Researcher: A phenylalanine on a loop, flanked by prolines and leucines, marks this site on the archaeal large ribosomal subunit protein eL18. The target sequence is: MQHRAPTNPELADTIGFLKRKGRQTQTPLWTAVADYLGKSRRSRVVLNLGQVSRHASEGDTVVVPGKVLSSGDPAPKLTIAAFKFSPRALLKVEKAGGRCIPISRLVEENPSGTKVKLLR

The starting design, a 64-residue minibinder, is: QDAFTILYRHLLEVMRRLYEELERRNGVETEEEEERDDRYFSIAWAYLSAEDYAAARAFLEAIQ

Modelled complex:
């Protein structure tokens, strides 16, 4: 019996949810996010807030299929959906008037993915 | 305000307090403190992501 628990059962659930919602709403964005999340650990997306901000404007909604770290400053009033955040990144985004949400919540709020930027 | 937003703001408050204490100590953490704080955040975030607001509330209240 292997002792390798699913390295992240939350990750597996999120991928399954995204694939199902991508089919239900015919939204290729969610399938693409699921595919990025399913890559090997070495290939997973990790972005700092400075990197996010280079590709986002005030008030944008972005999805990062991975983890957001805290280096740099966020653009104001971003909505950032990601699988994980460092706690400091979450605090910086809130201080700039934005919010951080799980990817599943972004899908619930915006099933068609309209005006969502995929950052990788 | 919905349950996610209320609990998300509670999580922000908990993390802010932890990081303000770190700043007072010139940002020095032990490995044990770093692992504990990351674990606390990860557990709370997982409950919020799963929309298990009762569990998220109970956990956040327990860690203050």
């Amino acid at each position: 019996m292997q002792h390798r628990a699913p390295t992240n059962p939350e990750l597996a659930d999120t991928i399954g949810f995204l694939k199902r919602k991508g089919r239900q709403t015919q939204t290729p964005l969610w399938t693409a996010v699921a595919d990025y999340l399913g890559k090997s650990r070495r290939s997973r997306v990790v972005l700092n807030l400075g990197q996010v901000s280079r590709h986002a404007s005030e008030g944008d909604t972005v999805v990062v299929p991975g983890k957001v770290l805290s280096s740099g400053d966020p653009a104001p009033k971003l909505t950032i959906a990601a699988f994980k955040f460092s706690p400091r990144a979450l605090l910086k985004v809130e201080k700039a008037g934005g919010r951080c949400i799980p990817i599943s919540r972004l899908v619930e709020e915006n099933p068609s993915g309209t005006k969502v930027k995929l950052l990788r | 305000q919905d349950a996610f937003t209320i609990l998300y703001r509670h999580l922000l408050e908990v993390m802010r307090r932890l990081y303000e204490e770190l700043e007072r100590r010139n940002g020095v953490e032990t490995e044990e403190e770093e692992e504990r704080d990351d674990r606390y955040f990860s557990i709370a975030w997982a409950y919020l992501s799963a929309e298990d607001y009762a569990a998220a509330r109970a956990f956040l209240e327990a860690i203050q």

How do they meet?

Modeller: That phenylalanine is the target's F85, and binder helix 2 covers it with F41 and W45. Binder helix 1 runs from the target's I101 and P102 across to L90 and L91. All structures and binding effects here are computed, so experiments might show something different.

Researcher: Can the binder mutation A46E be regarded as beneficial for engaging the target?

Modeller: No, it is predicted to be inconsequential. On helix 2, alanine only grazes the target's E10. Glutamate rests against it but brings two negative charges together, so the effects may cancel. The parent sequence, meaning the best design so far, stays unchanged.

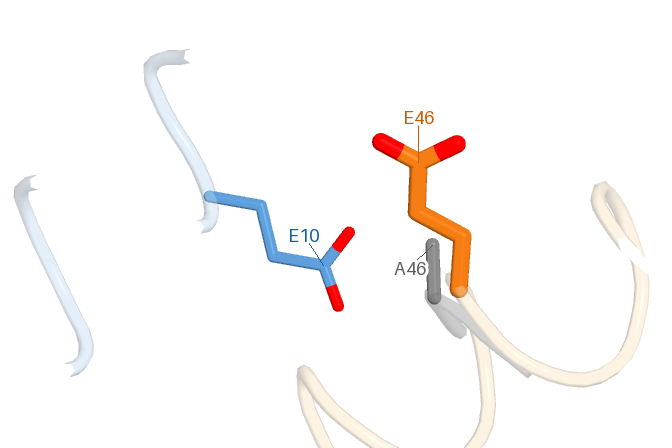
A46E beside target E10, with the old side chain gray, the new one orange and the target blue. Dashes in these pictures mark polar contacts in a single prediction; the text counts only contacts that most of the models share.

Researcher: Is the F4E mutant worse at binding than the parent sequence?

Modeller: Yes, it is predicted to be worse. F4, on helix 1, lies against the target's I101, P102 and R105. With glutamate there is no reliable placement, plausibly because a charged group cannot replace a ring on that largely nonpolar patch.

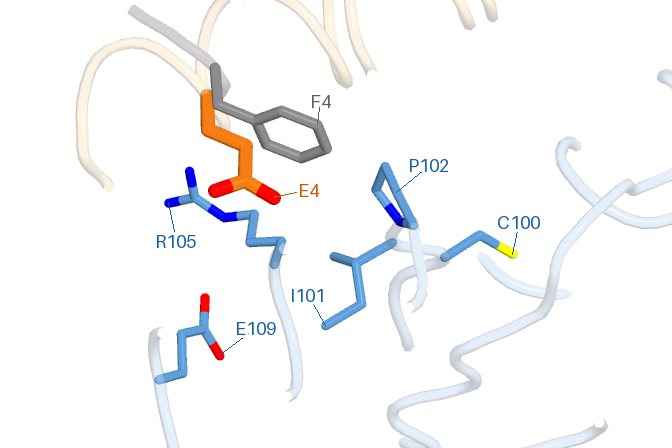
F4E laid onto the parent's pose, with target C100, I101, P102, R105 and E109.

Researcher: What happens to affinity when E51D is introduced?

Modeller: Predicted affinity holds steady. This loop glutamate hardly reaches the target's E108. Aspartate puts a like charge near that residue, apparently at little cost, and E51 stays.

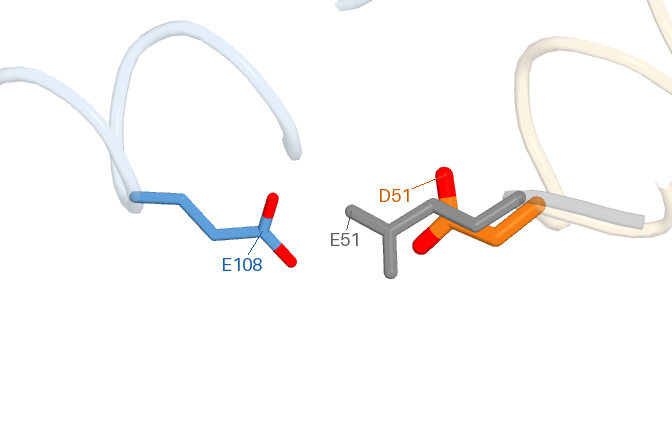
E51D near target E108.

Researcher: Is E29V beneficial?

Modeller: Yes, it is predicted to help binding, and V29 joins the parent sequence. Neither side chain at this loop position keeps contact with the target. The binder's D38 now meets target P87, so the effect may be indirect.

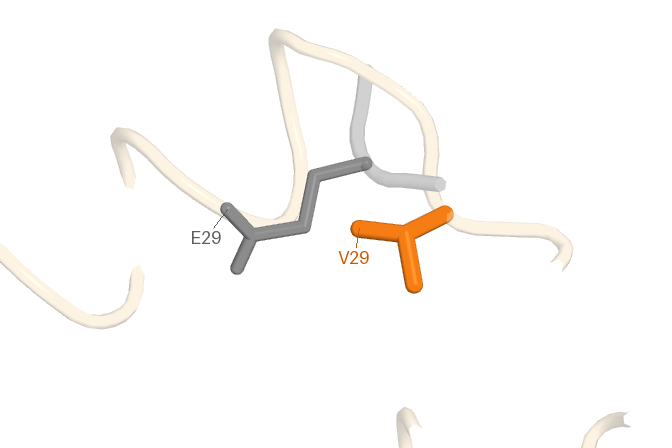
E29V, with no target residue close enough to draw.

Researcher: Does the Y8E mutant bind worse than the parent sequence?

Modeller: Yes, far worse in the predictions. Y8, on helix 1, sits against the target's L90 and C100 and donates a likely anchoring hydrogen bond to the C100 backbone. Glutamate has neither ring nor hydroxyl, and the pose becomes uncertain.

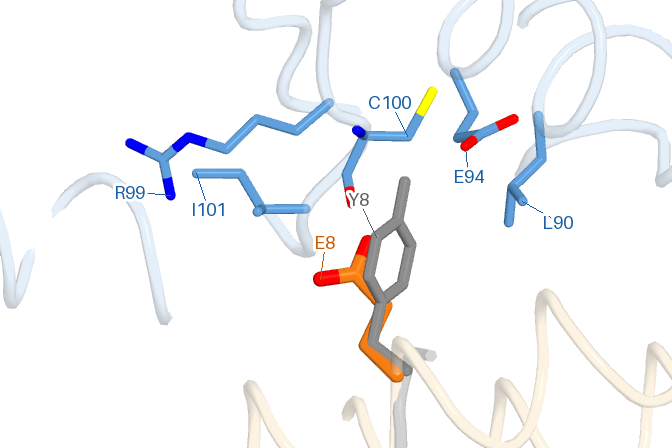
Y8E with target L90, E94, R99, C100 and I101.

Researcher: What happens to affinity with E21R and F41A together?

Modeller: Computed affinity rises sharply, and both are carried forward. Position 21, on helix 1, has no lasting target contact either way. F41 covers the target's F85, P87 and L90, whereas alanine touches only P87.

Elsewhere, binder L11 takes over from Y8 against target L90, binder D38 forms a salt bridge with target K67, and binder W45 gains a hydrogen bond to the target's A82 backbone. Less bulk may let the helices settle better, though this pair alone cannot assign credit.

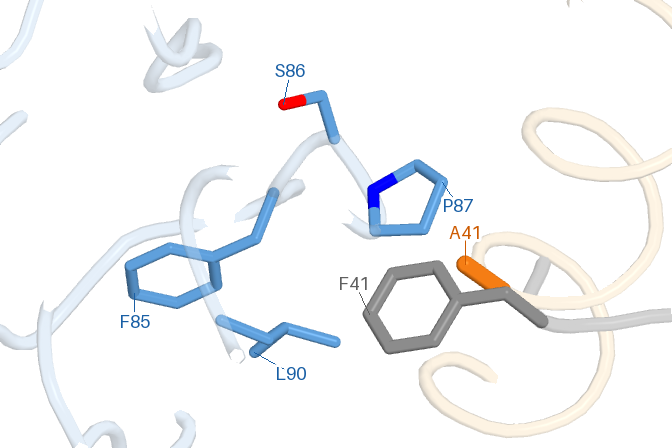
F41A with target F85, S86, P87 and L90.

Researcher: Can F4E with T5R be regarded as beneficial?

Modeller: No, the pair is predicted to be strongly detrimental. In the parent sequence, F4 covers target I101, P102 and R105, while neighbouring T5 just brushes R105. The mutant has no dependable pose. Losing the ring probably matters, but the share due to T5R is unknown.

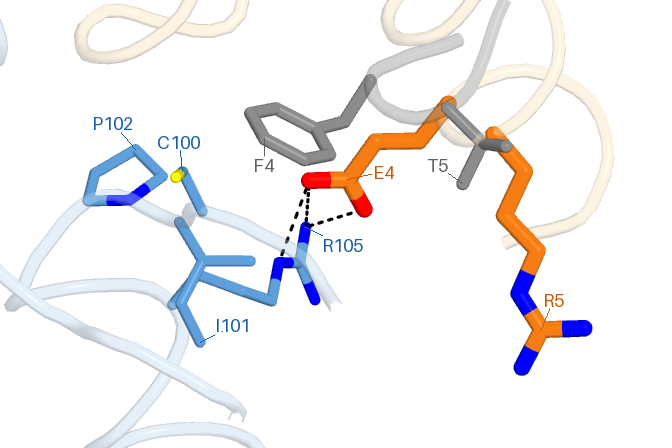
F4E and T5R with target C100, I101, P102 and R105.

Researcher: Is the V29G mutant worse than the parent sequence?

Modeller: Yes, its modelled binding is worse. Neither residue holds a target contact, yet the recently gained contacts of binder L11, D38 and W45 disappear, while M15 picks up target L90. A more flexible loop might shift the helices.

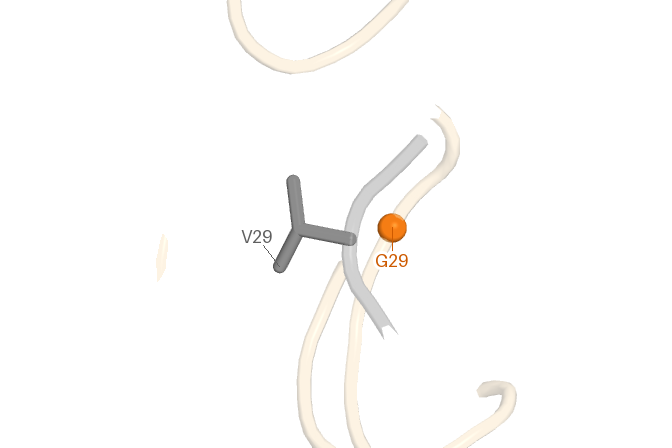
V29G, with the old binder laid onto the new pose and no target residue nearby.

Researcher: What does F4E alone do to affinity in the current parent sequence?

Modeller: Predicted affinity falls steeply. Packing against target I101, P102 and R105 again gives way to an uncertain pose, so a large loss does not require T5R.

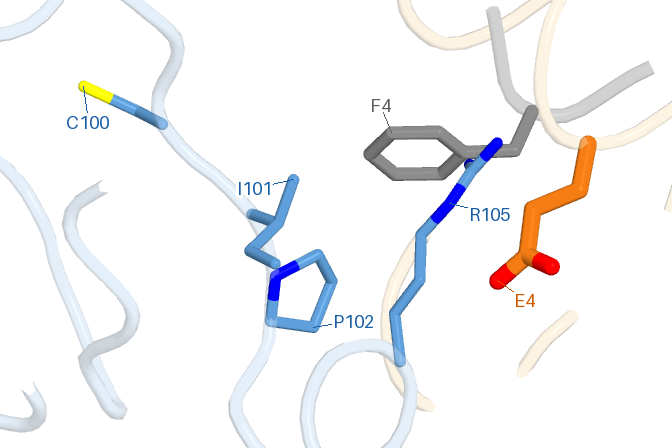
F4E with target C100, I101, P102 and R105.

Researcher: Is Y8F combined with E51K beneficial?

Modeller: No, it is computed to be detrimental. Phenylalanine touches target L90 but loses tyrosine's packing and hydrogen bond at C100. K51 turns repulsion from target E108 into a salt bridge. Binder W45 also loses its bond to target A82, and binder A46 leaves target P6. The missing hydroxyl may outweigh the new charge pair, though neither mutation is isolated.

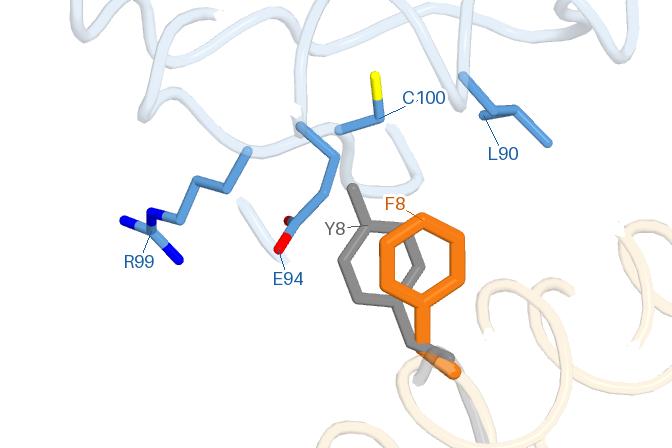
Y8F with target L90, E94, R99 and C100.

Researcher: Does the F4M mutant bind worse than the parent sequence?

Modeller: Yes, it is expected to be far worse. Methionine keeps the contacts with target P102 and R105 but misses I101. Being nonpolar seems insufficient here without the ring's broad, rigid shape.

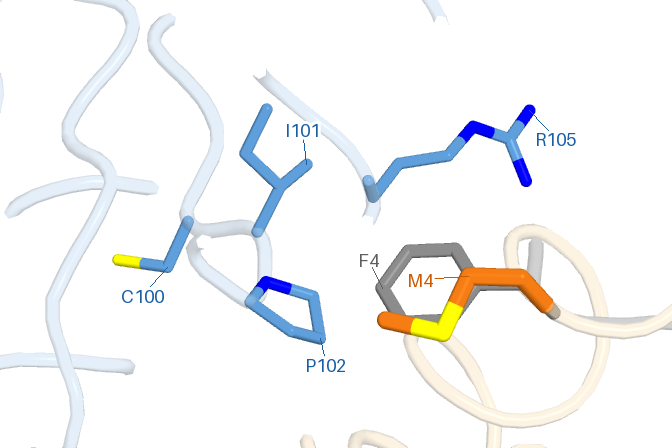
F4M with target C100, I101, P102 and R105.

Researcher: How does affinity respond to I43Y?

Modeller: Modelled affinity falls sharply. On helix 2, isoleucine skims the target's H3 and R4. Tyrosine lies against its A5 and P6, and binder Y47 also reaches P6. However, the links to target K67 and A82 break, suggesting that the added packing draws the helix out of position.

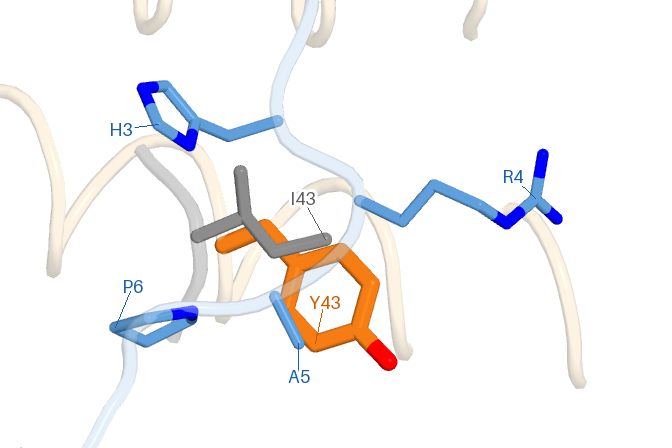
I43Y with target H3, R4, A5 and P6.

Researcher: Can D37L be regarded as beneficial?

Modeller: Yes, it is predicted to be highly beneficial, and L37 enters the parent sequence. Both residues at this helix 2 position only graze target P87, so contacts don't explain the gain. Leucine may stabilize the helix or remove an awkward charge near a nonpolar surface.

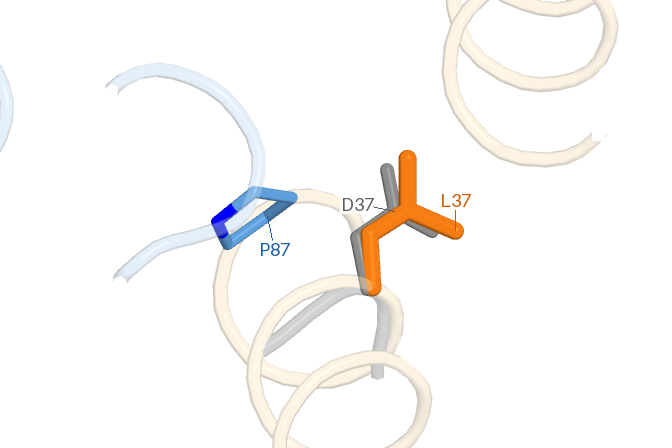
D37L near target P87.

Researcher: Is the L37R mutant worse than that parent sequence?

Modeller: Yes, its computed binding is far worse. Arginine touches target P87 as lightly as leucine does, but binder W45 loses its bond to target A82. Since arginine also suits helices, charge of either sign seems the likelier problem here.

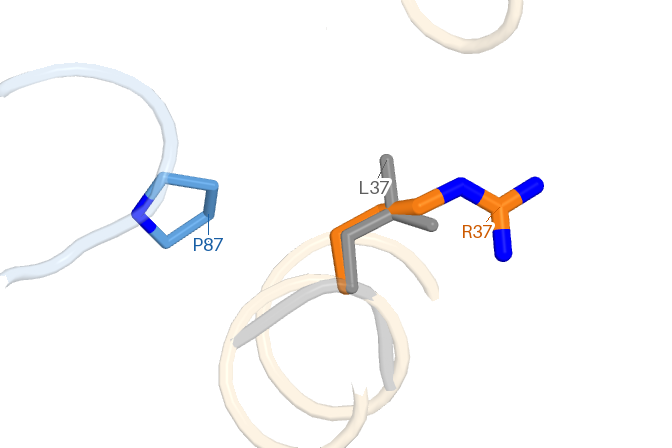
L37R near target P87.

Researcher: What happens to affinity with A41Y?

Modeller: Predicted affinity drops a long way. Alanine meets only target P87, while tyrosine adds K84, F85, L90 and a hydrogen bond to the F85 backbone. Binder Y8 and S42 gain contacts too. But binder L12 leaves target L91, and W45 loses target A82 and L90. The bulky ring seems to displace more valuable interactions than it adds.

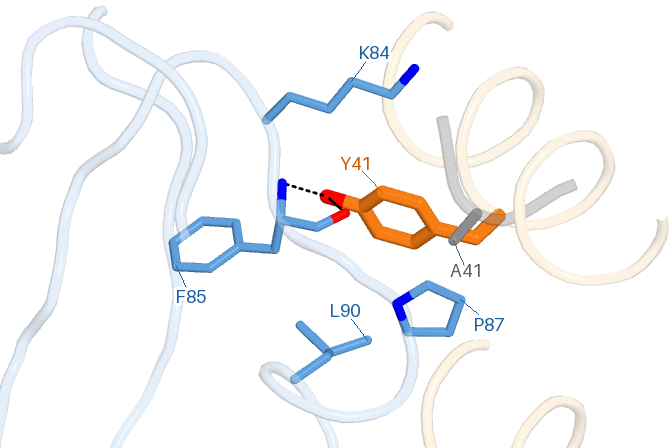
A41Y with target K84, F85, P87 and L90.

Researcher: Is L12I beneficial for engaging the target?

Modeller: No, it is inconsequential in the predictions, so L12 stays. On helix 1, isoleucine keeps leucine's contacts with target L90 and E94, and losing L91 appears tolerable.

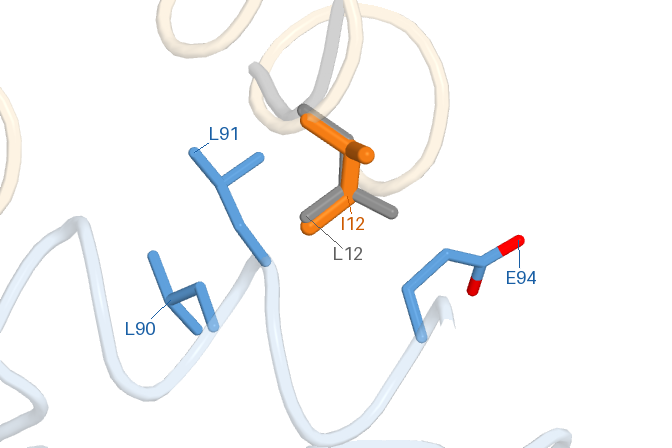
L12I with target L90, L91 and E94.

Researcher: Is the A41F mutant worse at binding than the parent sequence?

Modeller: Yes, it is predicted to be worse. The ring regains target F85 and L90, while binder Y8 and E23 engage target E94 and R88, respectively. Yet binder L11 loses target L90, L12 loses L91, and W45 loses A82. This isolated reversal suggests that F41A contributes to the earlier paired gain.

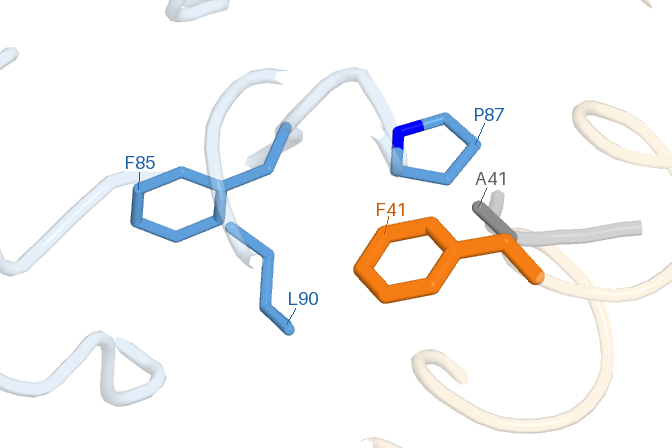
A41F with target F85, P87 and L90.

Researcher: What happens to affinity when M15L and S49T are introduced?

Modeller: Computed affinity holds steady, and neither is kept. On helix 1, leucine covers target P87 and L91 as methionine does. On helix 2, threonine retains target P102 but lacks serine's backbone hydrogen bond to S104. Binder L11 also slips off target L90.

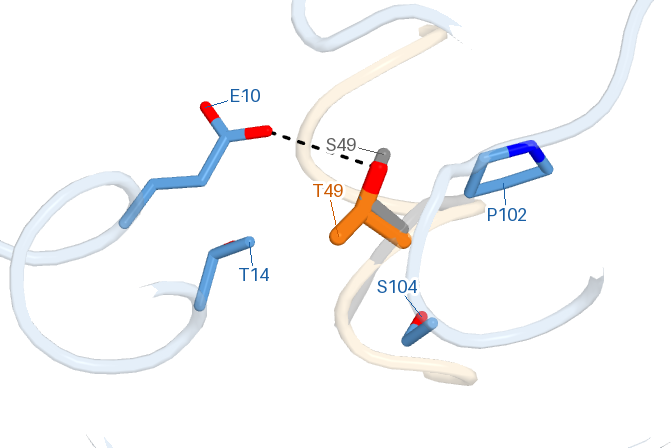
S49T with target E10, T14, P102 and S104.

Researcher: Which design is best overall?

Modeller: The one carrying E21R, E29V, D37L and F41A, which has a confidently modelled interface and is predicted to bind far better than the start: QDAFTILYRHLLEVMRRLYERLERRNGVVTEEEEERLDRYASIAWAYLSAEDYAAARAFLEAIQ

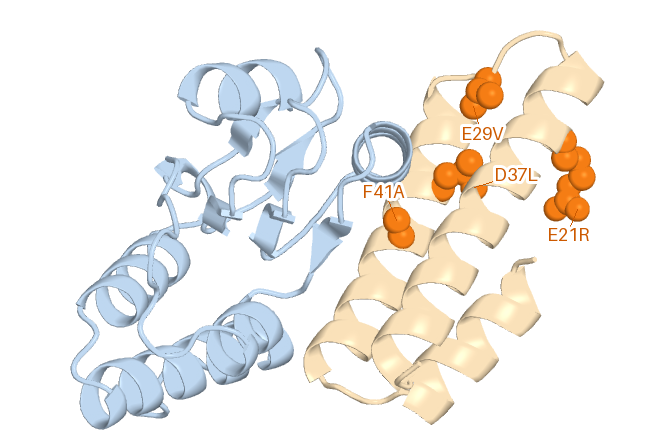
The final complex, with the target pale blue, the binder pale orange and side chains that differ from the start as orange spheres.

Researcher: What does this target want from a binder?

Modeller: The predictions favor phenylalanine at binder position 4, over target I101 and P102, and tyrosine at 8, bonded to the target's C100 backbone. Binder W45 lies on target F85 and bonds to the A82 and F83 backbones. It is never mutated, but many weaker mutants lose its A82 bond.

Binder L11, L12, M15 and Y19 cover the target's P87, L90 and L91 patch, with similar nonpolar residues apparently tolerated at 12 and 15. Around them, binder D2, R16, E34 and D38 pair with target R105, E94, R88 and K67, respectively, though their individual value is untested.

The predictions also favor a small alanine at binder position 41, leucine at 37 and valine at 29. They disfavor charge at 4, 8 or 37, methionine at 4, glycine or glutamate at 29, and tyrosine at 43 or either tested ring at 41, even where that bulk touches more of the target.